The target was cytochrome c oxidase assembly factor 6 from Trypanosomatidae.

Target sequence: MQNAKKREVCYETRDAFHKCLDTLPEDAEKECASQKRLFEQSCPKSWVAYFEKQREREVILQLQVEQYKGR

Starting minibinder sequence: QTLAEFLHQVLGIVARKSAAKGRRLRELIDLARKDEASNADIDEAIDLLASGFPNEKAQRRARAIMRRLKERIRRGMKRLGELMASGVLPQ

The two are predicted to dock like this:
Amino acid sequence: MQNAKKREVCYETRDAFHKCLDTLPEDAEKECASQKRLFEQSCPKSWVAYFEKQREREVILQLQVEQYKGR
Amino acid sequence: QTLAEFLHQVLGIVARKSAAKGRRLRELIDLARKDEASNADIDEAIDLLASGFPNEKAQRRARAIMRRLKERIRRGMKRLGELMASGVLPQ
């Protein structure tokens, strides 16, 4: 079944894009642009929106942790 | 804790460190409340918010995160401005 293969590529490109963003580059629009493009090309648009919404929630929690951990 | 409540907490820290930065950040929050904040205004607000984080490493990381989530920060600032204007949160 080739649907599983398409999902695997979508997940791999998503993870690569998120991994790039997790390095916290100074200009993510430039430094992670190729990863973003591959992710958006490899996944259905509705899945891209869903994954990015879930990632935003995780990154906001990360932001709160940064404020707390600065003892 | 909502994003608006978190931003209010950071505003307090910024204002305690620098009255001038606190005043400017409040102005930018009010612009966001009115839907009048430009992208440059939000970038300035992000820099001010980042200055409320504990050390240089945390400030760089916070700034990068908030710039990635700029439109989410804009909405959070708008909501915070609404809460402050209505008296739900203190100035």

None of these binders was made or assayed, and all structures and effects on binding are computed predictions.

## Variant 1: p.Glu71Tyr

Glu71, in the binder's fourth helix, had no steady contact with the target. With tyrosine in its place, predicted affinity rose sharply, and this variant became the template.

Tyr71 packed against the target's Leu21, Ala28 and Glu29. The ring probably covered nonpolar surface that suited a carboxylate poorly, especially beside another glutamate. The pose also shifted: among other changes, binder Phe6 traded target Gln67 for Ile60, and binder Arg68 moved away from the like charge of target Arg55.

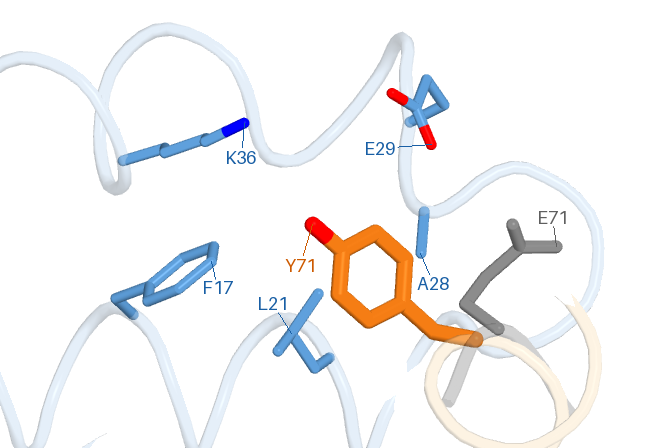
The p.Glu71Tyr site with target Phe17, Leu21, Ala28, Glu29 and Lys36 in blue, the new side chain in orange and the old one, laid onto the new pose, in gray. These views use one predicted model apiece and draw its polar contacts as dashes; the text follows the consensus of the predictions, so the two can differ.

## Variant 2: p.Ala58Pro/p.Arg72Tyr

Both positions lay in helix 4. Ala58 only grazed target Glu66 and Gly70. Arg72 hydrogen-bonded to target His18, formed a salt bridge with Glu52 and packed on Val59 and the positively charged Arg55. The double mutant was a better predicted binder, and both mutations were carried forward.

Pro58 rested on target Glu66, while Tyr72 packed against Leu21, Glu52 and Arg55 and hydrogen-bonded to the latter two. A neutral ring may have fitted between these opposite charges better than arginine, but this variant could not apportion the credit.

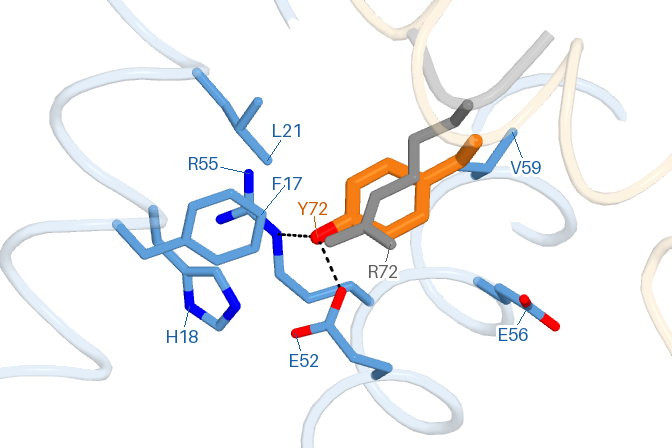
The p.Arg72Tyr site with target His18, Leu21, Glu52, Arg55 and Val59.

## Variant 3: p.Pro54Ile

Pro54, in the loop before helix 4, lay against target Gln67 and Gly70. Isoleucine was predicted to be tolerated, with no clear gain, so the template stayed as it was.

Ile54 touched only Gly70, suggesting that neither the proline ring nor its contact with Gln67 was essential.

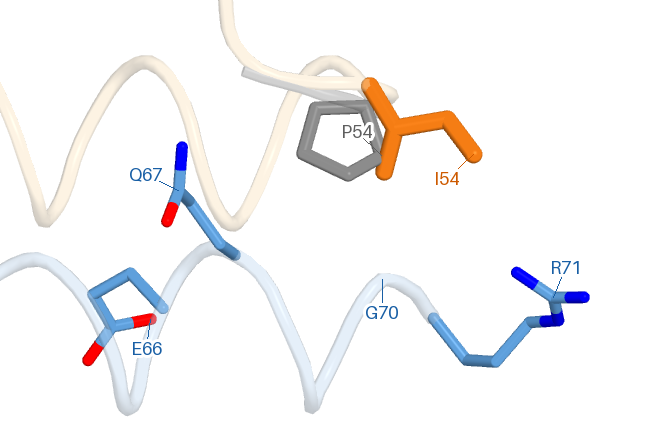
The p.Pro54Ile site with target Glu66, Gln67, Gly70 and Arg71.

## Variant 4: p.Leu69Asn

Leu69 packed against target Val59 from helix 4. Computed binding went up with asparagine, and the mutation joined the template.

Asn69 still touched Val59 and made no new hydrogen bond to the target. Nearby, binder Tyr72 gained packing on target Glu56 and lost its hydrogen bond to Arg55. These contacts did not readily explain why a polar side chain outdid leucine.

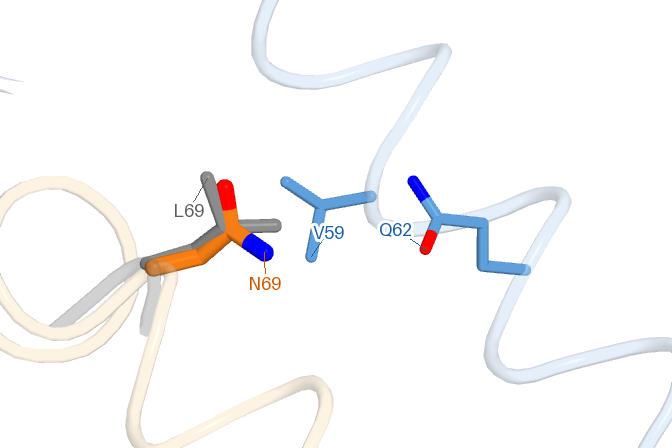
The p.Leu69Asn site with target Val59 and Gln62.

## Variant 5: p.Tyr71Glu

In the current template, Tyr71 packed on target Phe17, Leu21, Ala28 and Glu29 and hydrogen-bonded to Lys36. Restoring the original glutamate gave a much poorer predicted binder, which was set aside.

Glu71 formed a salt bridge with Lys36 but lost the rest of the patch. The new charge pair apparently could not repay the loss of broad, largely nonpolar packing.

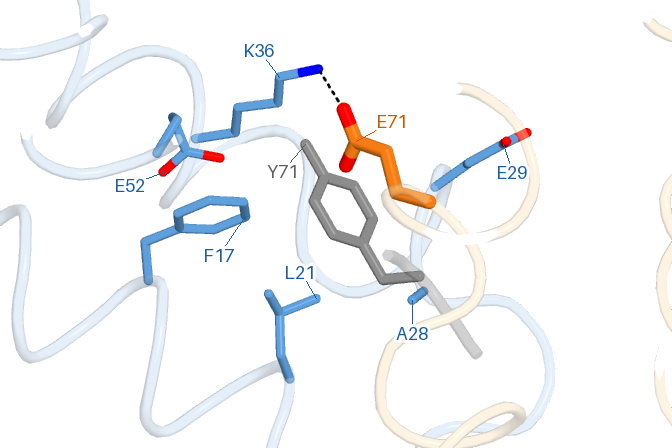
The p.Tyr71Glu site with target Phe17, Leu21, Ala28, Glu29 and Lys36.

## Variant 6: p.Ile65Phe

Ile65, in helix 4, sat against target Gln62 and Leu63. Predicted affinity hardly moved with phenylalanine, and isoleucine was retained.

The larger ring kept both contacts and also reached Val59. However, binder Arg68 lost its packing on target Leu24 and its hydrogen bond to Gln62, so gains and losses may have cancelled.

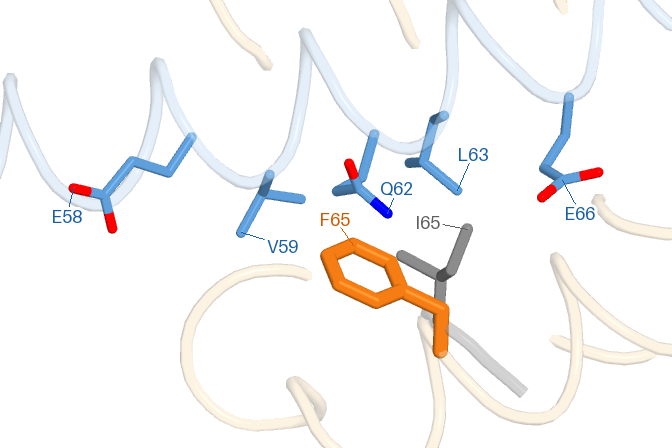
The p.Ile65Phe site with target Val59, Gln62 and Leu63.

## Variant 7: p.Tyr71Ala/p.Tyr72Arg

Tyr71 covered the target patch around Phe17 and Ala28, while Tyr72 packed on target Leu21, Glu52, Arg55 and Glu56 and hydrogen-bonded to Glu52. Replacing both was predicted to be severely damaging, and the template was kept.

Ala71 reached only Glu29. Arg72 made a salt bridge with Glu52 but brought its positive charge close to Arg55. Neither touched Leu21. Lost aromatic packing was a likely cause, although each mutation's share was unresolved.

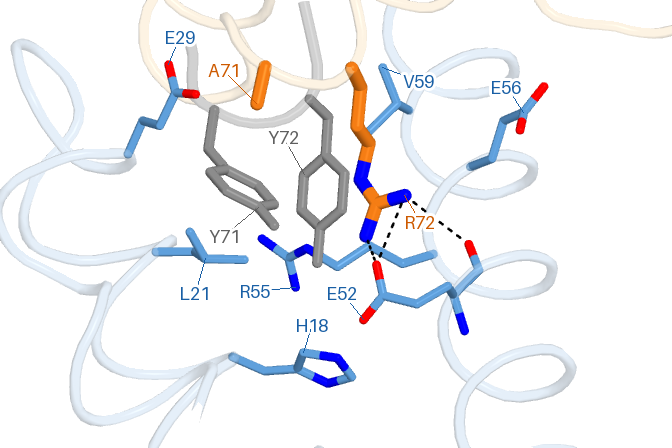
The p.Tyr71Ala/p.Tyr72Arg sites with target Leu21, Glu29, Glu52, Arg55 and Glu56.

## Variant 8: p.Pro58Ser/p.Tyr71Ile

Pro58 leaned on target Glu66, and Tyr71 spanned Phe17, Leu21, Ala28, Glu29 and Lys36. Computed binding went down steeply, so neither mutation was adopted.

Ser58 kept its packing on Glu66 and added a hydrogen bond to that residue's backbone. Ile71 held Phe17, Ala28 and Glu29 but lost Leu21 and the hydrogen bond to Lys36. Hydrophobicity without tyrosine's reach and hydroxyl may have been insufficient, though a cost from serine could not be excluded.

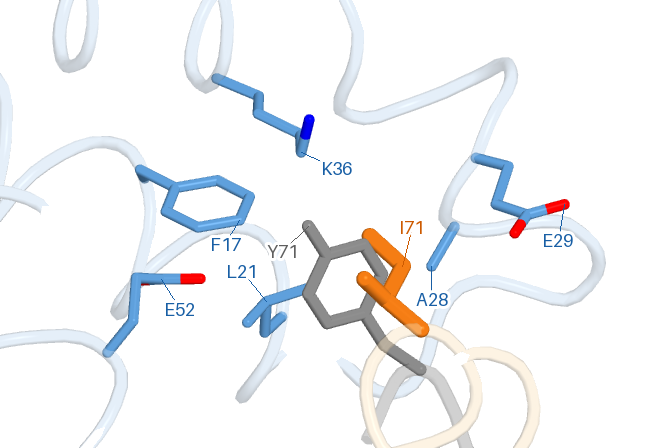
The p.Tyr71Ile site with target Phe17, Leu21, Ala28, Glu29 and Lys36.

## Variant 9: p.Tyr72Arg

This time Tyr72, which lay across target Leu21, Glu52, Arg55 and Glu56, reverted to arginine on its own. Predicted affinity fell, and tyrosine stayed.

Arg72 paired with Glu52 but sat near the like-charged Arg55 and lost Leu21 and Glu56, which probably outweighed the salt bridge. The result supported a contribution from Tyr72 in variant 2. Because the fall was smaller than in variant 7, it also implied that Ala71 had added to the damage there.

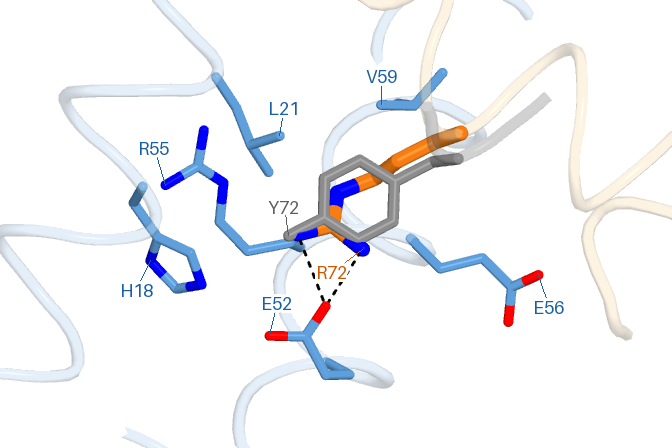
The p.Tyr72Arg site with target Leu21, Glu52, Arg55 and Glu56.

## Variant 10: p.Pro58Lys

Pro58 packed on target Glu66 from the early part of helix 4. The lysine variant was neither a better nor a poorer predicted binder, and it was not carried forward.

Lys58 added a salt bridge to Glu66 and hydrogen bonds to the backbone of target Gly70 and Arg71, while binder Pro54 lost contact with Gly70. Polar bonds near the target's chain end may have offered little advantage over bonds to water.

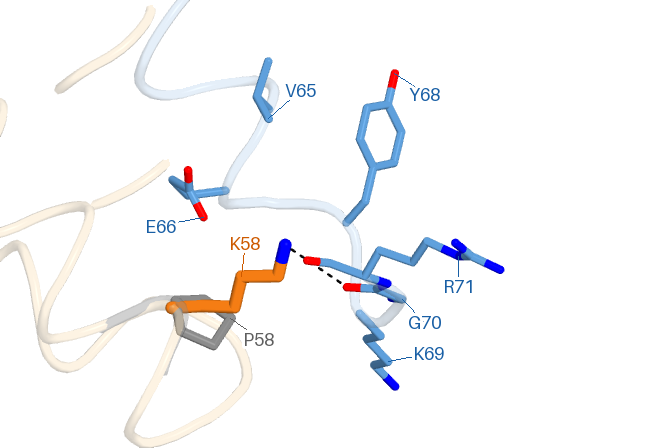
The p.Pro58Lys site with target Glu66, Gly70 and Arg71.

## Variant 11: p.Asn55Ser

The binder's loop residue Asn55 just brushed target Gly70. Serine left computed binding essentially level, and the template was unchanged.

Ser55 made the same glancing contact, as might be expected when small polar residues are exchanged at the rim of an interface.

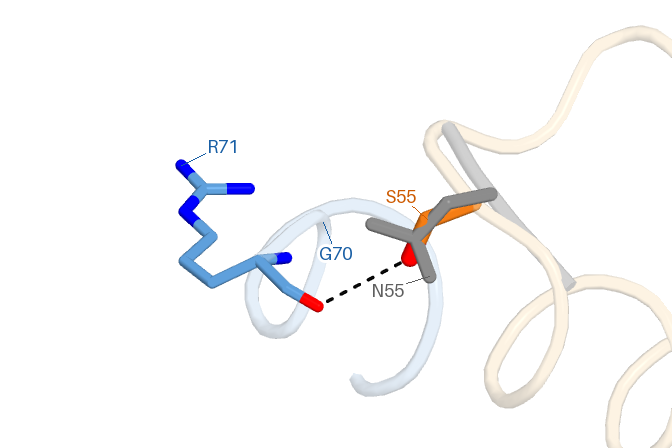
The p.Asn55Ser site with target Gly70 and Arg71.

## Variant 12: p.Asn39Thr/p.Asn55Ser

Asn39, in helix 3, hydrogen-bonded to the backbone of Glu26 in a target loop, and Asn55 skimmed Gly70. The pair of mutations was predicted to be tolerated but did not displace the template.

Thr39 lost the hydrogen bond and only brushed Glu26 and Asp27, while Ser55 had no steady contact. Target Glu26 gained a salt bridge with binder Lys70 but also came near the like-charged binder Asp43. The Asn39 bond thus appeared dispensable or easily replaced.

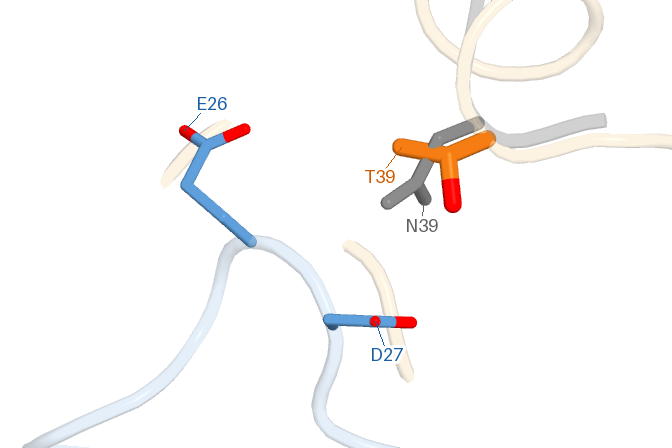
The p.Asn39Thr site with target Glu26 and Asp27.

## Variant 13: p.Arg61His

Arg61, in helix 4, packed on target Glu66 and formed a salt bridge with it, while lying close to the positive Lys69. With histidine, predicted affinity held steady, and arginine remained in the template.

His61 packed on Glu66 and hydrogen-bonded to it. Giving up the salt bridge may have been balanced by relief from the repulsion with Lys69.

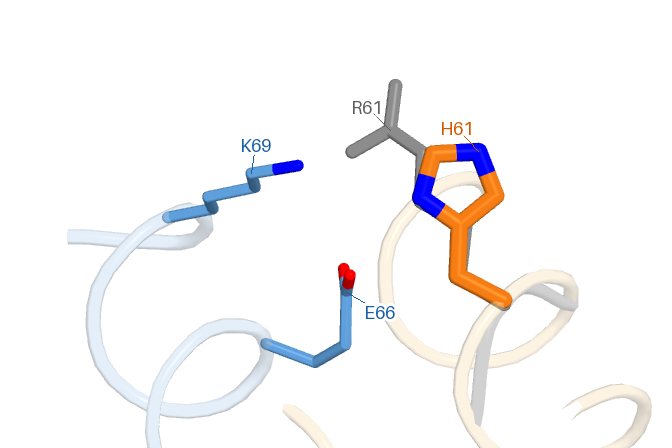
The p.Arg61His site with target Glu66 and Lys69.

## Variant 14: p.Asn55Val

Here Asn55, with its faint contact to target Gly70, was exchanged for a nonpolar residue. Computed binding showed no clear change, and valine was not adopted.

Val55 had no lasting contact with the target. Together with the serine result, this suggested that the position contributed little.

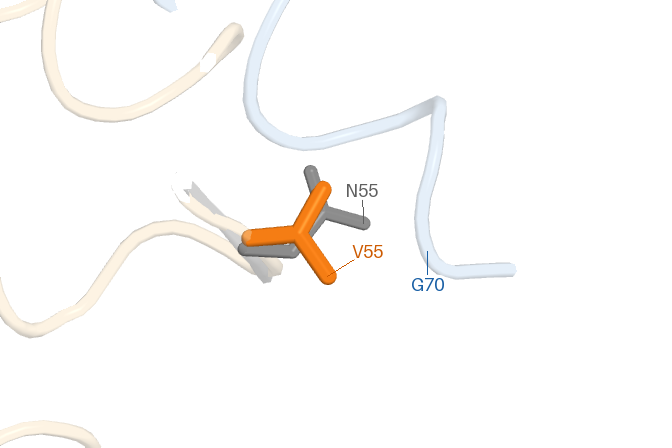
The p.Asn55Val site with target Gly70.

## Variant 15: p.Tyr71Arg

Tyr71 packed on target Phe17, Leu21, Ala28 and Glu29 and hydrogen-bonded to Lys36. Arginine made for a far poorer predicted binder and was rejected.

Arg71 retained Phe17 and Leu21 and formed salt bridges with Glu29 and Glu52. However, it lost Ala28 and placed a positive charge beside Lys36, and binder Tyr72 slipped off Leu21. With glutamate also disfavored, the site seemed to prefer a neutral ring to either charge.

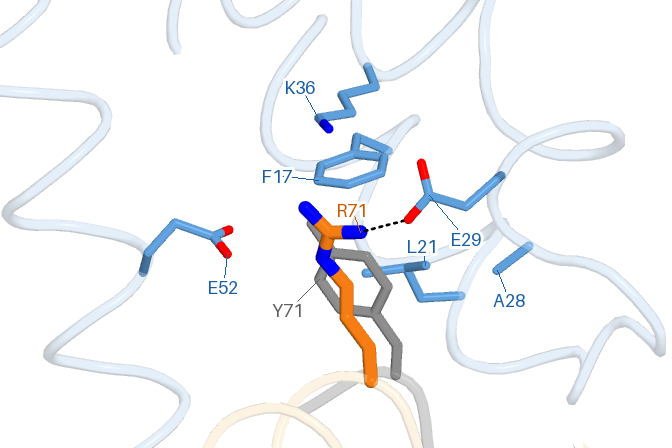
The p.Tyr71Arg site with target Phe17, Leu21, Glu29, Lys36 and Glu52.

## Variant 16: p.Tyr72Lys

Tyr72 hydrogen-bonded to target Glu52 and also packed against Leu21, Arg55 and Glu56. Predicted affinity fell a long way with lysine, so the template stood.

Lys72 made a salt bridge with Glu52, hydrogen-bonded to its backbone and packed on Arg55. Like arginine, it lost Leu21 and Glu56, suggesting again that a flexible cation could not replace the ring's packing. Binder Arg68 also lost its hydrogen bond to target Gln62, which may have deepened the fall.

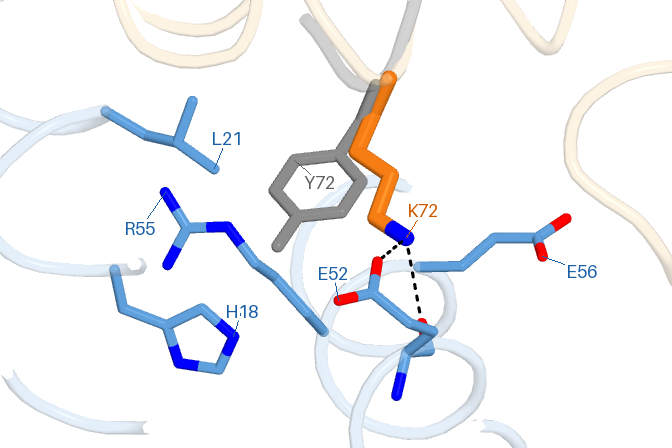
The p.Tyr72Lys site with target Leu21, Glu52, Arg55 and Glu56.

## Variant 17: p.Phe53Tyr

Phe53, in the loop before helix 4, packed on target Leu63, Glu66 and Gln67. Adding a hydroxyl was predicted to be neutral, and phenylalanine was kept.

Tyr53 preserved that packing and hydrogen-bonded to the backbone of Leu63, while binder Pro54 lost contact with target Gln67. The shared ring probably mattered more than the extra bond.

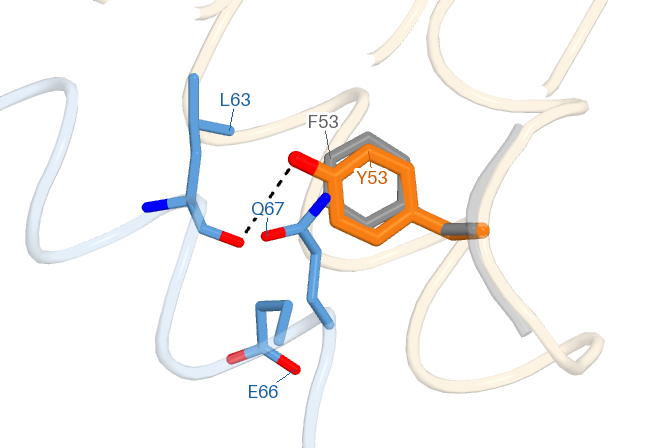
The p.Phe53Tyr site with target Leu63, Glu66 and Gln67.

## The final design

The best design was variant 4, carrying p.Ala58Pro/p.Leu69Asn/p.Glu71Tyr/p.Arg72Tyr. It was a far better predicted binder than the starting design, and its interface was modelled with confidence.

Final sequence: QTLAEFLHQVLGIVARKSAAKGRRLRELIDLARKDEASNADIDEAIDLLASGFPNEKPQRRARAIMRRNKYYIRRGMKRLGELMASGVLPQ

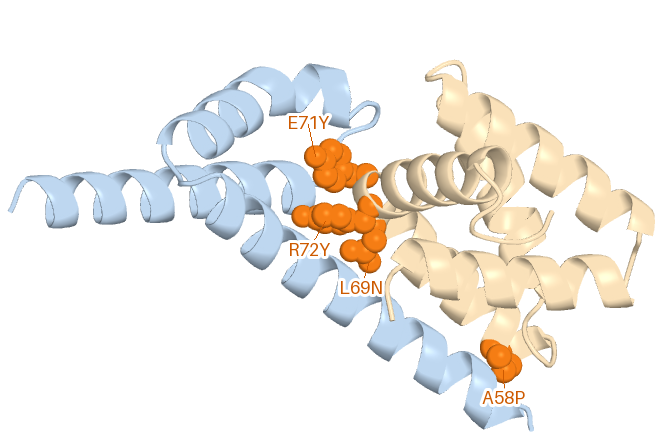
The whole final complex, with the target in pale blue, the binder in pale orange and the side chains that differ from the start as orange spheres.

## What the predictions favored against this target

Above all, the predictions favored neighboring tyrosines in the binder's fourth helix. Tyr71 covered target Phe17, Leu21, Ala28 and Glu29 and hydrogen-bonded to Lys36. Tyr72 lay across target Leu21, Glu52, Arg55 and Glu56 and hydrogen-bonded to Glu52. Both sites mixed nonpolar surface with opposite charges, which plausibly suited a neutral ring with a polar tip. Asparagine was preferred to leucine at binder position 69, for unclear reasons.

A second patch, around target Ile60 and Leu63, was covered by the binder's nonpolar Leu3, Phe6, Phe53, Ile65 and Met66. Position 53 accepted either aromatic residue tried, and position 65 accepted a larger hydrophobic one, while the others were not varied. Binder positions 39, 54, 55, 58 and 61 tolerated substitution, and extra polar bonds at position 58 brought no predicted gain.

What the predictions most clearly warned against was trading either tyrosine for a charged side chain. Glutamate or arginine at position 71, and arginine or lysine at position 72, each formed a salt bridge with the target, yet each lowered predicted affinity. Smaller nonpolar residues at position 71 also fared badly, though they were tried only alongside other mutations.